Interviewer: The target is an Spx/MgsR family RNA polymerase-binding regulatory protein from a Myxococcales bacterium.

Target sequence: MKVYYYPKCGTCRKLLKWLENEGVEASVVDIVESPPSRVELESLVERSGLPLSKWFNTSGLSYRNGGFSERLKTMTRNEALDALAADGKLIKRPIVVYGDKVWVGLTELPL

Starting nanobody, numbered sequentially: QVQLQESGGGLVQAGGSLRLSCAASGTTFSLYTMGWYRQAPGKERELVAGISSSGSTNYADSVKSRFTISRDNAKNTVYLQMNSLKPEDTAVYYCAAYSYDIVGKEYWGQGTQVTVSS

Backbone model:
Amino acid sequence: MKVYYYPKCGTCRKLLKWLENEGVEASVVDIVESPPSRVELESLVERSGLPLSKWFNTSGLSYRNGGFSERLKTMTRNEALDALAADGKLIKRPIVVYGDKVWVGLTELPL
Amino acid sequence: QVQLQESGGGLVQAGGSLRLSCAASGTTFSLYTMGWYRQAPGKERELVAGISSSGSTNYADSVKSRFTISRDNAKNTVYLQMNSLKPEDTAVYYCAAYSYDIVGKEYWGQGTQVTVSS
Repeated sequence: MKVYYYPKCGTCRKLLKWLENEGVEASVVDIVESPPSRVELESLVERSGLPLSKWFNTSGLSYRNGGFSERLKTMTRNEALDALAADGKLIKRPIVVYGDKVWVGLTELPL
Repeated sequence: QVQLQESGGGLVQAGGSLRLSCAASGTTFSLYTMGWYRQAPGKERELVAGISSSGSTNYADSVKSRFTISRDNAKNTVYLQMNSLKPEDTAVYYCAAYSYDIVGKEYWGQGTQVTVSS
């Protein structure tokens, strides 16, 4: 199991605590220091079953300062993937990768 | 441009089942990520289930193992099979389609009422 997280994210801290309480071992990656590559991100989005628009961290400063709430209305898929790959602060978290399953933004997993 | 029409809602007793359908028109349905949302009175709209173009699924924790999302690309239709229904599942259920080409472009149906009596 691999978890992309951000240390200051409340949802991320809740998930990590839940994993600890359940005895689940995971490799943890800081999403800002080591964001998914452009290619990896595209695969993760598809495997999550969520639309690309839901992969944006709408509560973050990068989202607000970049004006993404308006920009997304005209952004292409390639432009959006490039933006997410270029700034890990834009990416919705936590991201959990477990086999072929990808979960986003959860505080507990449906194991 | 894209029109979504939900059907299959109604009144059902707790423990019962319903199958919701959402027919899409005016789009290349096979490329779109589709979703079911619900909104109970006085509450925010919440994601129930999503399905990607390749069939990858995601479920809200509150409905896992009870609900199943599926799609039929030949019929441009997405389904939500709802089993073991509970009174807390009572809501208006909305179908959503997310444009593949323009990321923030979303389409919504008018919703279908599901009422689960105890």

Designer: Every structure and binding outcome here is a computed prediction, untested by experiment.

Interviewer: The first candidate combines T33G, S52Y and Y100D. Binder T33 packs against target P51, S52 hydrogen-bonds to target E46, and Y100 rests on target R77. True or false: predicted binding weakens.

Designer: True, drastically. No reliable pose emerges. Three contacting side chains change together, so none can be singled out.

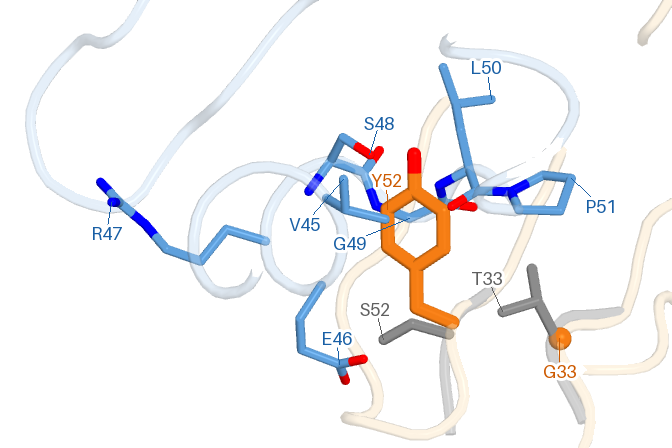
S52Y and T33G overlaid on the starting pose near target E46 and P51, with old side chains gray, new ones orange and target residues blue. In every panel, a dashed line is a polar contact in that particular model; the discussion ignores those that don't recur across predictions.

Interviewer: In CDR3, G104 makes a backbone hydrogen bond with target L72. With G104S, is the binder predicted to be less sticky?

Designer: No, about equally sticky, so we keep glycine. Serine retains that bond, touches L72 and adds hydrogen bonds to the backbone of target L72 and K73, while binder I102 loses contact with K73. The changes may cancel.

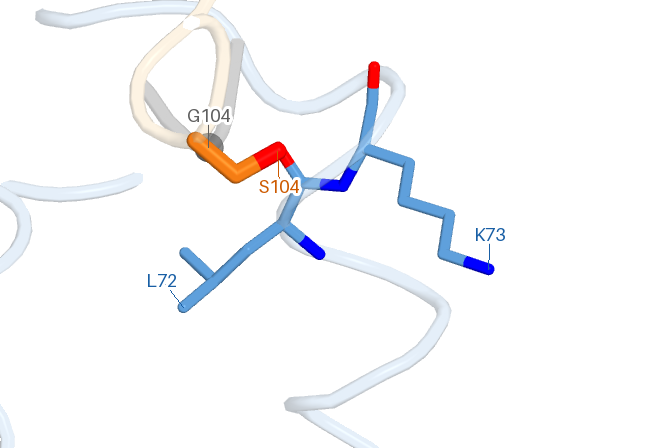
G104S beside target L72 and K73.

Interviewer: Binder V103 sits among target L52, S53, L72, R77 and A80, and bonds backbone to backbone with M75. Briefly: V103I and predicted binding?

Designer: Improves it, making this the current lead. Isoleucine keeps those contacts, reaches target F56 and gains a backbone hydrogen bond to target S53. Although binder S56 loses its bond to target E46 and I102 leaves K73, the extra carbon probably fills a largely hydrophobic pocket better.

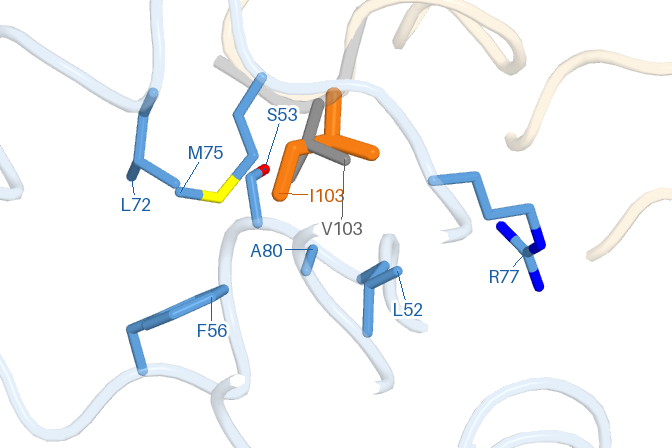
V103I among target L52, S53, F56 and L72.

Interviewer: The binder's own S53, in CDR2, hydrogen-bonds to target E46. S53K: good idea or bad?

Designer: Good idea: predicted affinity rises, and this becomes the current lead. Lysine packs against E46 without the hydrogen bond. Its positive charge may suit that acidic neighbor.

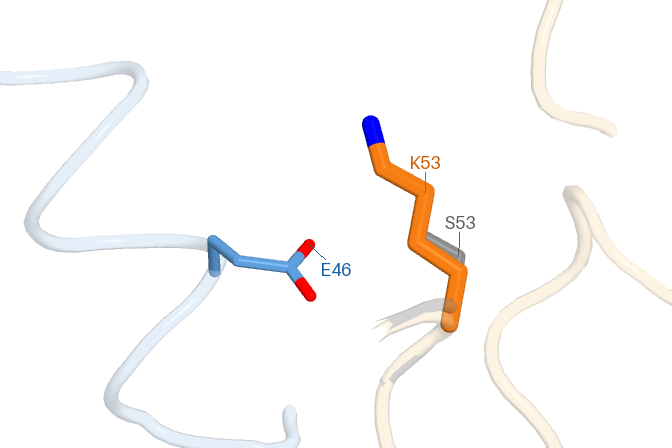
S53K beside target E46.

Interviewer: Binder S56 lies against target R47. True or false: S56V weakens modelled binding.

Designer: True, by a lot. Valine touches target G49 instead. Binder N58 and Y100 gain hydrogen bonds, but S52 loses both of its bonds to target E46. The branched side chain may push CDR2 off that anchor.

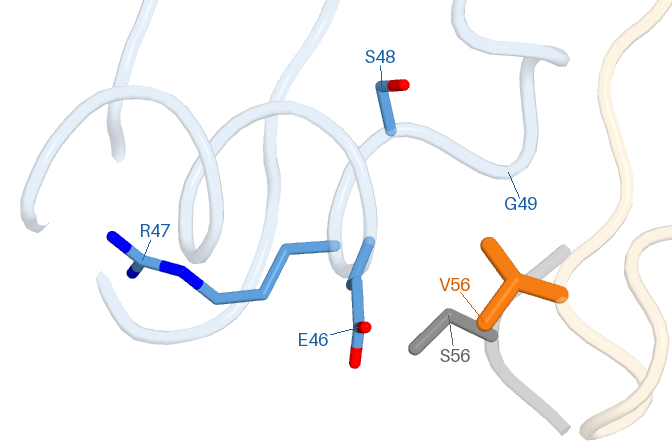
S56V near target E46, R47 and G49.

Interviewer: Binder I103 occupies the pocket by target L52, F56 and L72. Does I103Y make the binder less sticky in the model?

Designer: Yes, far less, with no dependable pose. A rigid ring with a polar tip is probably too much for that pocket.

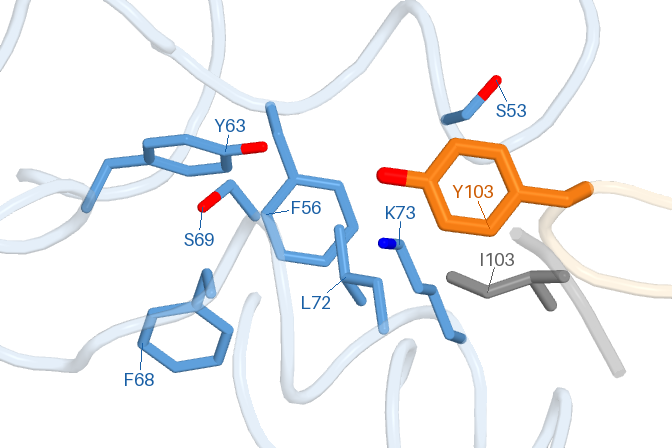
I103Y near target S53, F56 and L72.

Interviewer: Y100, in CDR3, packs against target R77. Briefly: Y100W and expected binding?

Designer: Impairs it. Tryptophan still lies against R77, and either ring can pair with arginine's positive charge, so the contacts don't explain the drop.

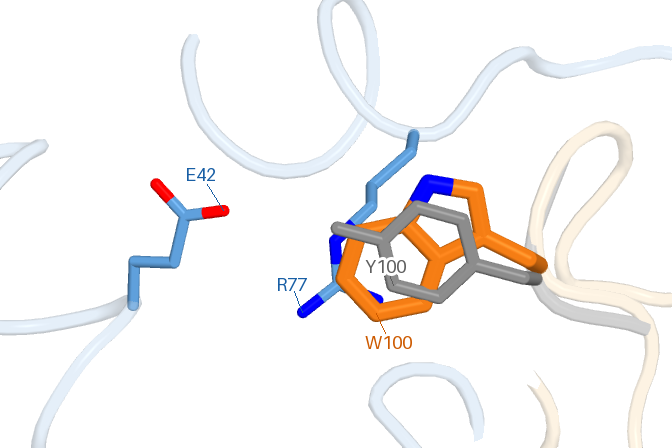
Y100W with target E42 and R77.

Interviewer: Now G50Y, I51M and S56Q, all in CDR2. G50 and I51 only graze target G49, and S56 rests on target R47. Good idea or bad?

Designer: Bad idea: predicted binding falls sharply, without a credible pose. Replacing glycine with a large ring could crowd the target's loop, but the other mutations may contribute.

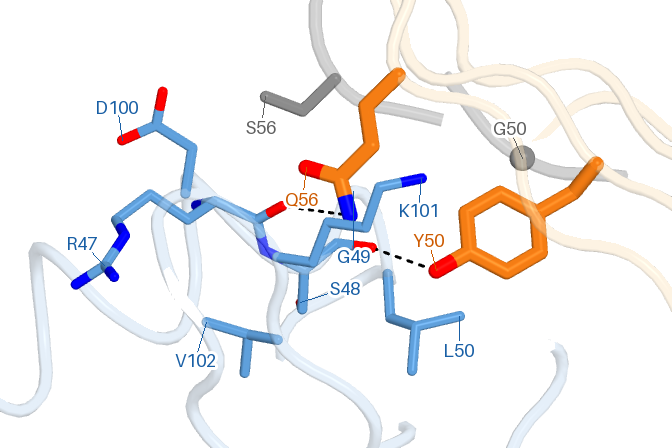
G50Y and S56Q near target R47, G49 and L50.

Interviewer: Binder I102 packs against target T74 and T76. True or false: I102S gives a weaker predicted binder.

Designer: True. Serine loses both contacts and merely brushes target M75. It is probably too short and polar to cover those threonines.

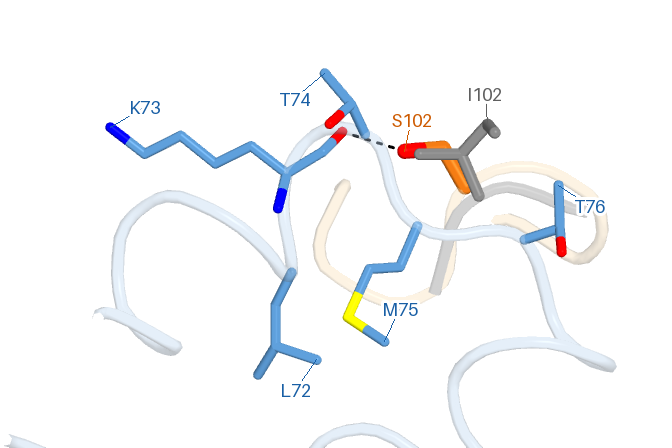
I102S near target T74, M75 and T76.

Interviewer: Next come S54G, Y98F and D101E. Binder S54 packs against target E46 and hydrogen-bonds to it through side chain and backbone. Y98 touches target P51 and K54, and D101 pairs backbones with target R77. Is this candidate predicted to be less sticky?

Designer: No, stickier, and all three carry into the current lead. G54 keeps only the backbone bond, while F98 and E101 preserve the old contacts. Binder I51 gains a backbone bond with target G49, and K53 eases away from E46. CDR2 may seat better, but no single mutation can take the credit.

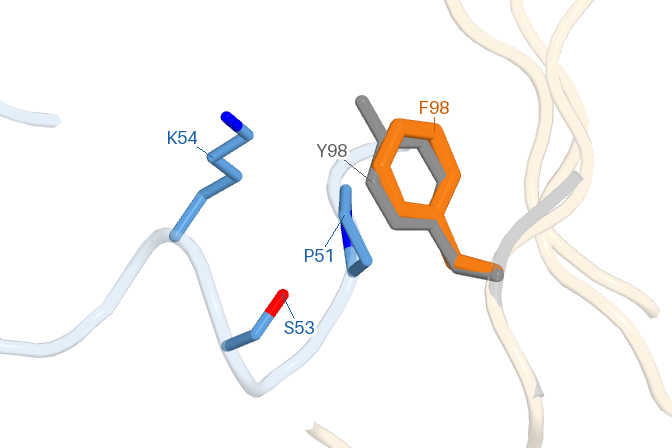
Y98F beside target P51, S53 and K54.

Interviewer: Binder G50 just skims target G49. Briefly: G50A and computed binding?

Designer: Impairs it severely; the model finds no trustworthy pose. With neighboring I51 bonded to the target's backbone, there may be no room for even a methyl group.

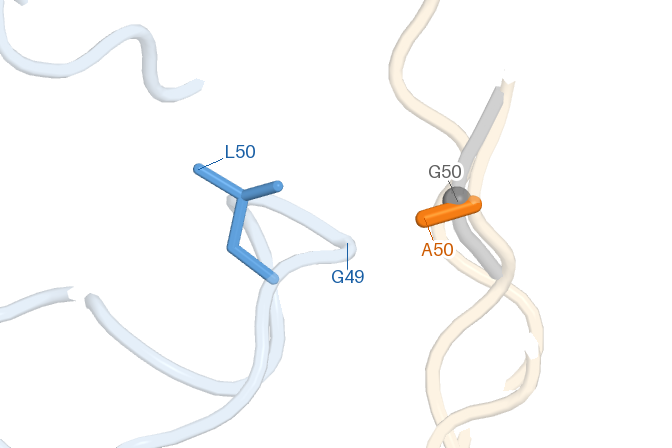
G50A overlaid on the lead's pose, by target G49 and L50.

Interviewer: F98, in CDR3, rests on target P51 and K54. F98K: good idea or bad?

Designer: Bad idea. Predicted binding plunges, leaving no convincing pose. Tyrosine and phenylalanine both offer proline a flat face. Lysine lacks one, and its charge may repel target K54.

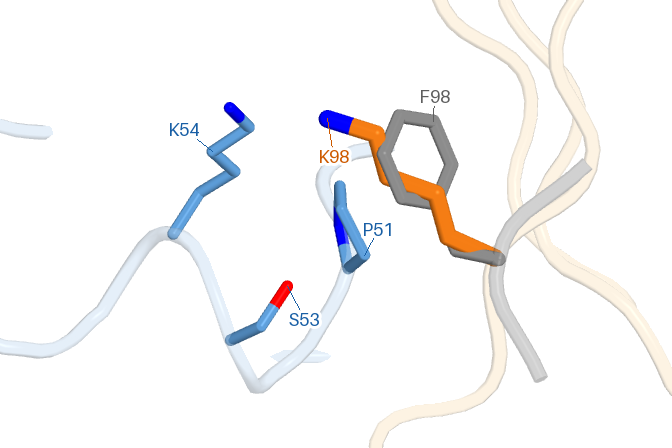
F98K overlaid on the lead's pose, by target P51 and K54.

Interviewer: Take T57S, N58D and I102F. Binder T57 lightly touches target S48, G49 and K101. N58 hydrogen-bonds to the backbone of S48 and packs against G49 and L50, while I102 covers target T74 and T76. True or false: predicted binding weakens.

Designer: True, greatly, and no pose is reliable. Aspartate cannot donate a hydrogen bond as asparagine does, and phenylalanine adds bulk, but their effects can't be separated here.

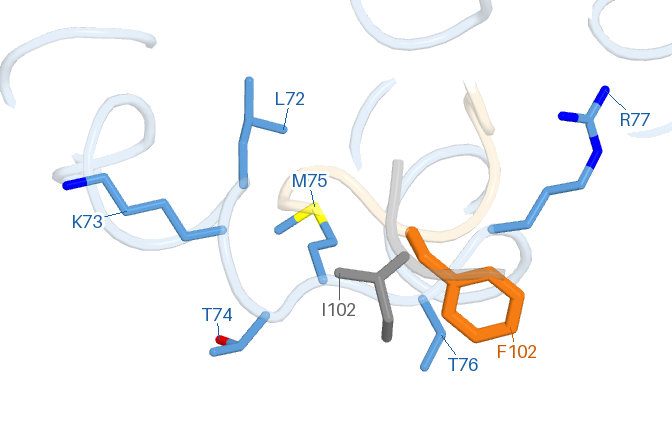
I102F overlaid on the lead's pose, near target T74 and T76.

Interviewer: Binder K53 now makes only faint contact with target E46. With K53N, is the modelled binder less sticky?

Designer: Yes, less sticky. Asparagine's contact is also faint. Binder S56 and Y100 gain hydrogen bonds, but I51 loses its bond with target G49. Since lysine beats both serine and asparagine, its charge may help even without close contact.

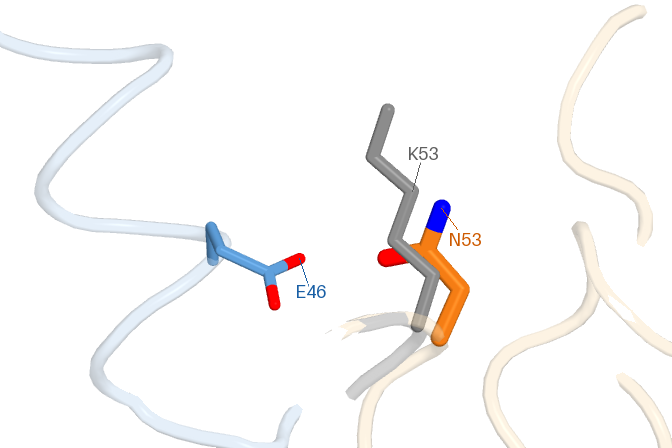
K53N beside target E46.

Interviewer: In CDR3, Y100 lies on target R77, I102 on target T74 and T76, and I103 in the pocket. Briefly: Y100I, I102L and I103L together, and predicted binding?

Designer: They impair it badly. I100 hardly reaches R77, L102 loses T74, and L103 loses target L72, R77 and the hydrogen bond to target S53. All three remain hydrophobic, so shape probably matters, though their individual shares are unknown.

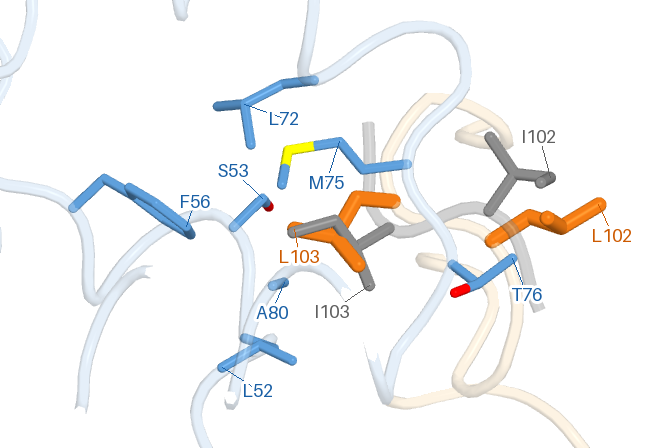
I103L and I102L near target L52, F56, L72 and T76.

Interviewer: The lead's I103 touches target L52, S53, F56, L72, R77 and A80. I103F: good idea or bad?

Designer: Bad idea: expected affinity drops steeply, with no settled pose. Phenylalanine fares like tyrosine without having its hydroxyl, which suggests the ring itself doesn't fit.

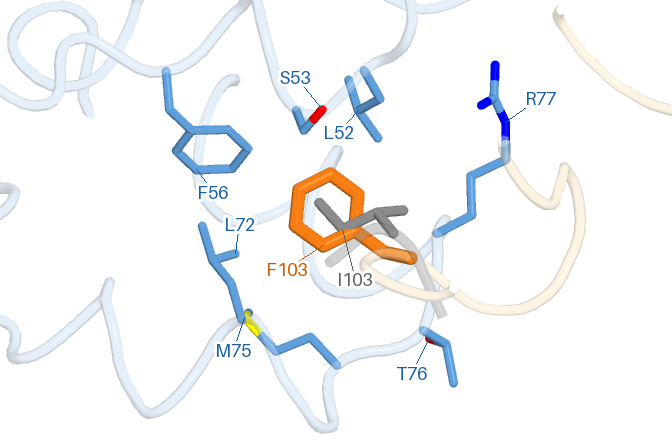
I103F among target L52, F56 and L72.

Interviewer: Consider G50H, S56W and T57H. Binder G50 grazes target G49, S56 packs against target R47, and T57 skims target S48, G49 and K101. True or false: modelled binding weakens.

Designer: True, heavily, and no believable pose remains. Three rings probably crowd this close approach. That fits the single mutations at 50 and 56, though T57H is never tested alone.

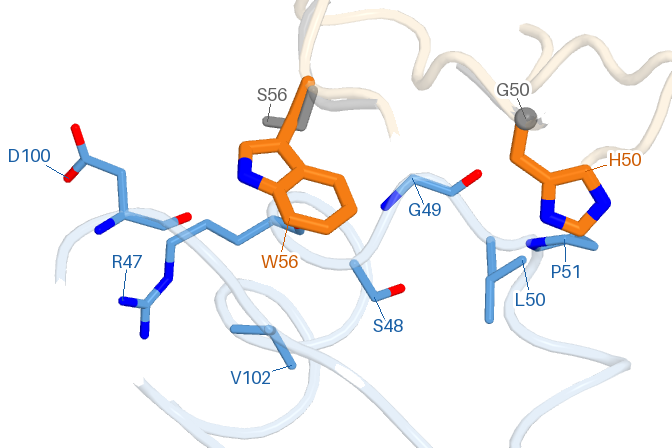
S56W and G50H overlaid on the lead's pose, near target R47, G49 and L50.

Interviewer: Which design comes out best?

Designer: The one carrying S53K, S54G, Y98F, D101E and V103I. It has a confidently modelled interface and is predicted to bind far better than the starting nanobody.

Final sequence: QVQLQESGGGLVQAGGSLRLSCAASGTTFSLYTMGWYRQAPGKERELVAGISKGGSTNYADSVKSRFTISRDNAKNTVYLQMNSLKPEDTAVYYCAAFSYEIIGKEYWGQGTQVTVSS

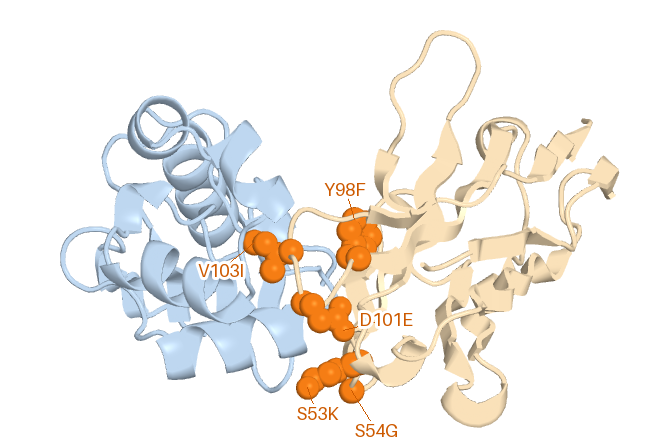
The final complex, with the target pale blue, the binder pale orange and side chains that differ from the start as orange spheres.

Interviewer: What does this target want from a binder?

Designer: In CDR3, the predictions favor isoleucine at 103, filling the pocket around target L52, F56 and L72. Isoleucine at 102 covers target T74 and T76, tyrosine at 100 lies against target R77, and an aromatic ring at 98 meets target P51 and K54. The backbones of binder 101, 103 and 104 bond to target R77, M75 and L72, respectively.

In CDR2, they favor glycine at 50, serine at 56 and lysine at 53. Binder S52 and G54 hydrogen-bond to target E46, I51 to target G49, and N58 to target S48. Binder T33 and framework K64 also make contacts, though neither is tested alone.

The predictions argue against rings at 103, serine at 102, tryptophan at 100, lysine at 98 and added bulk at 50 or 56. They appear to reward a close fit more than extra size or extra hydrogen bonds.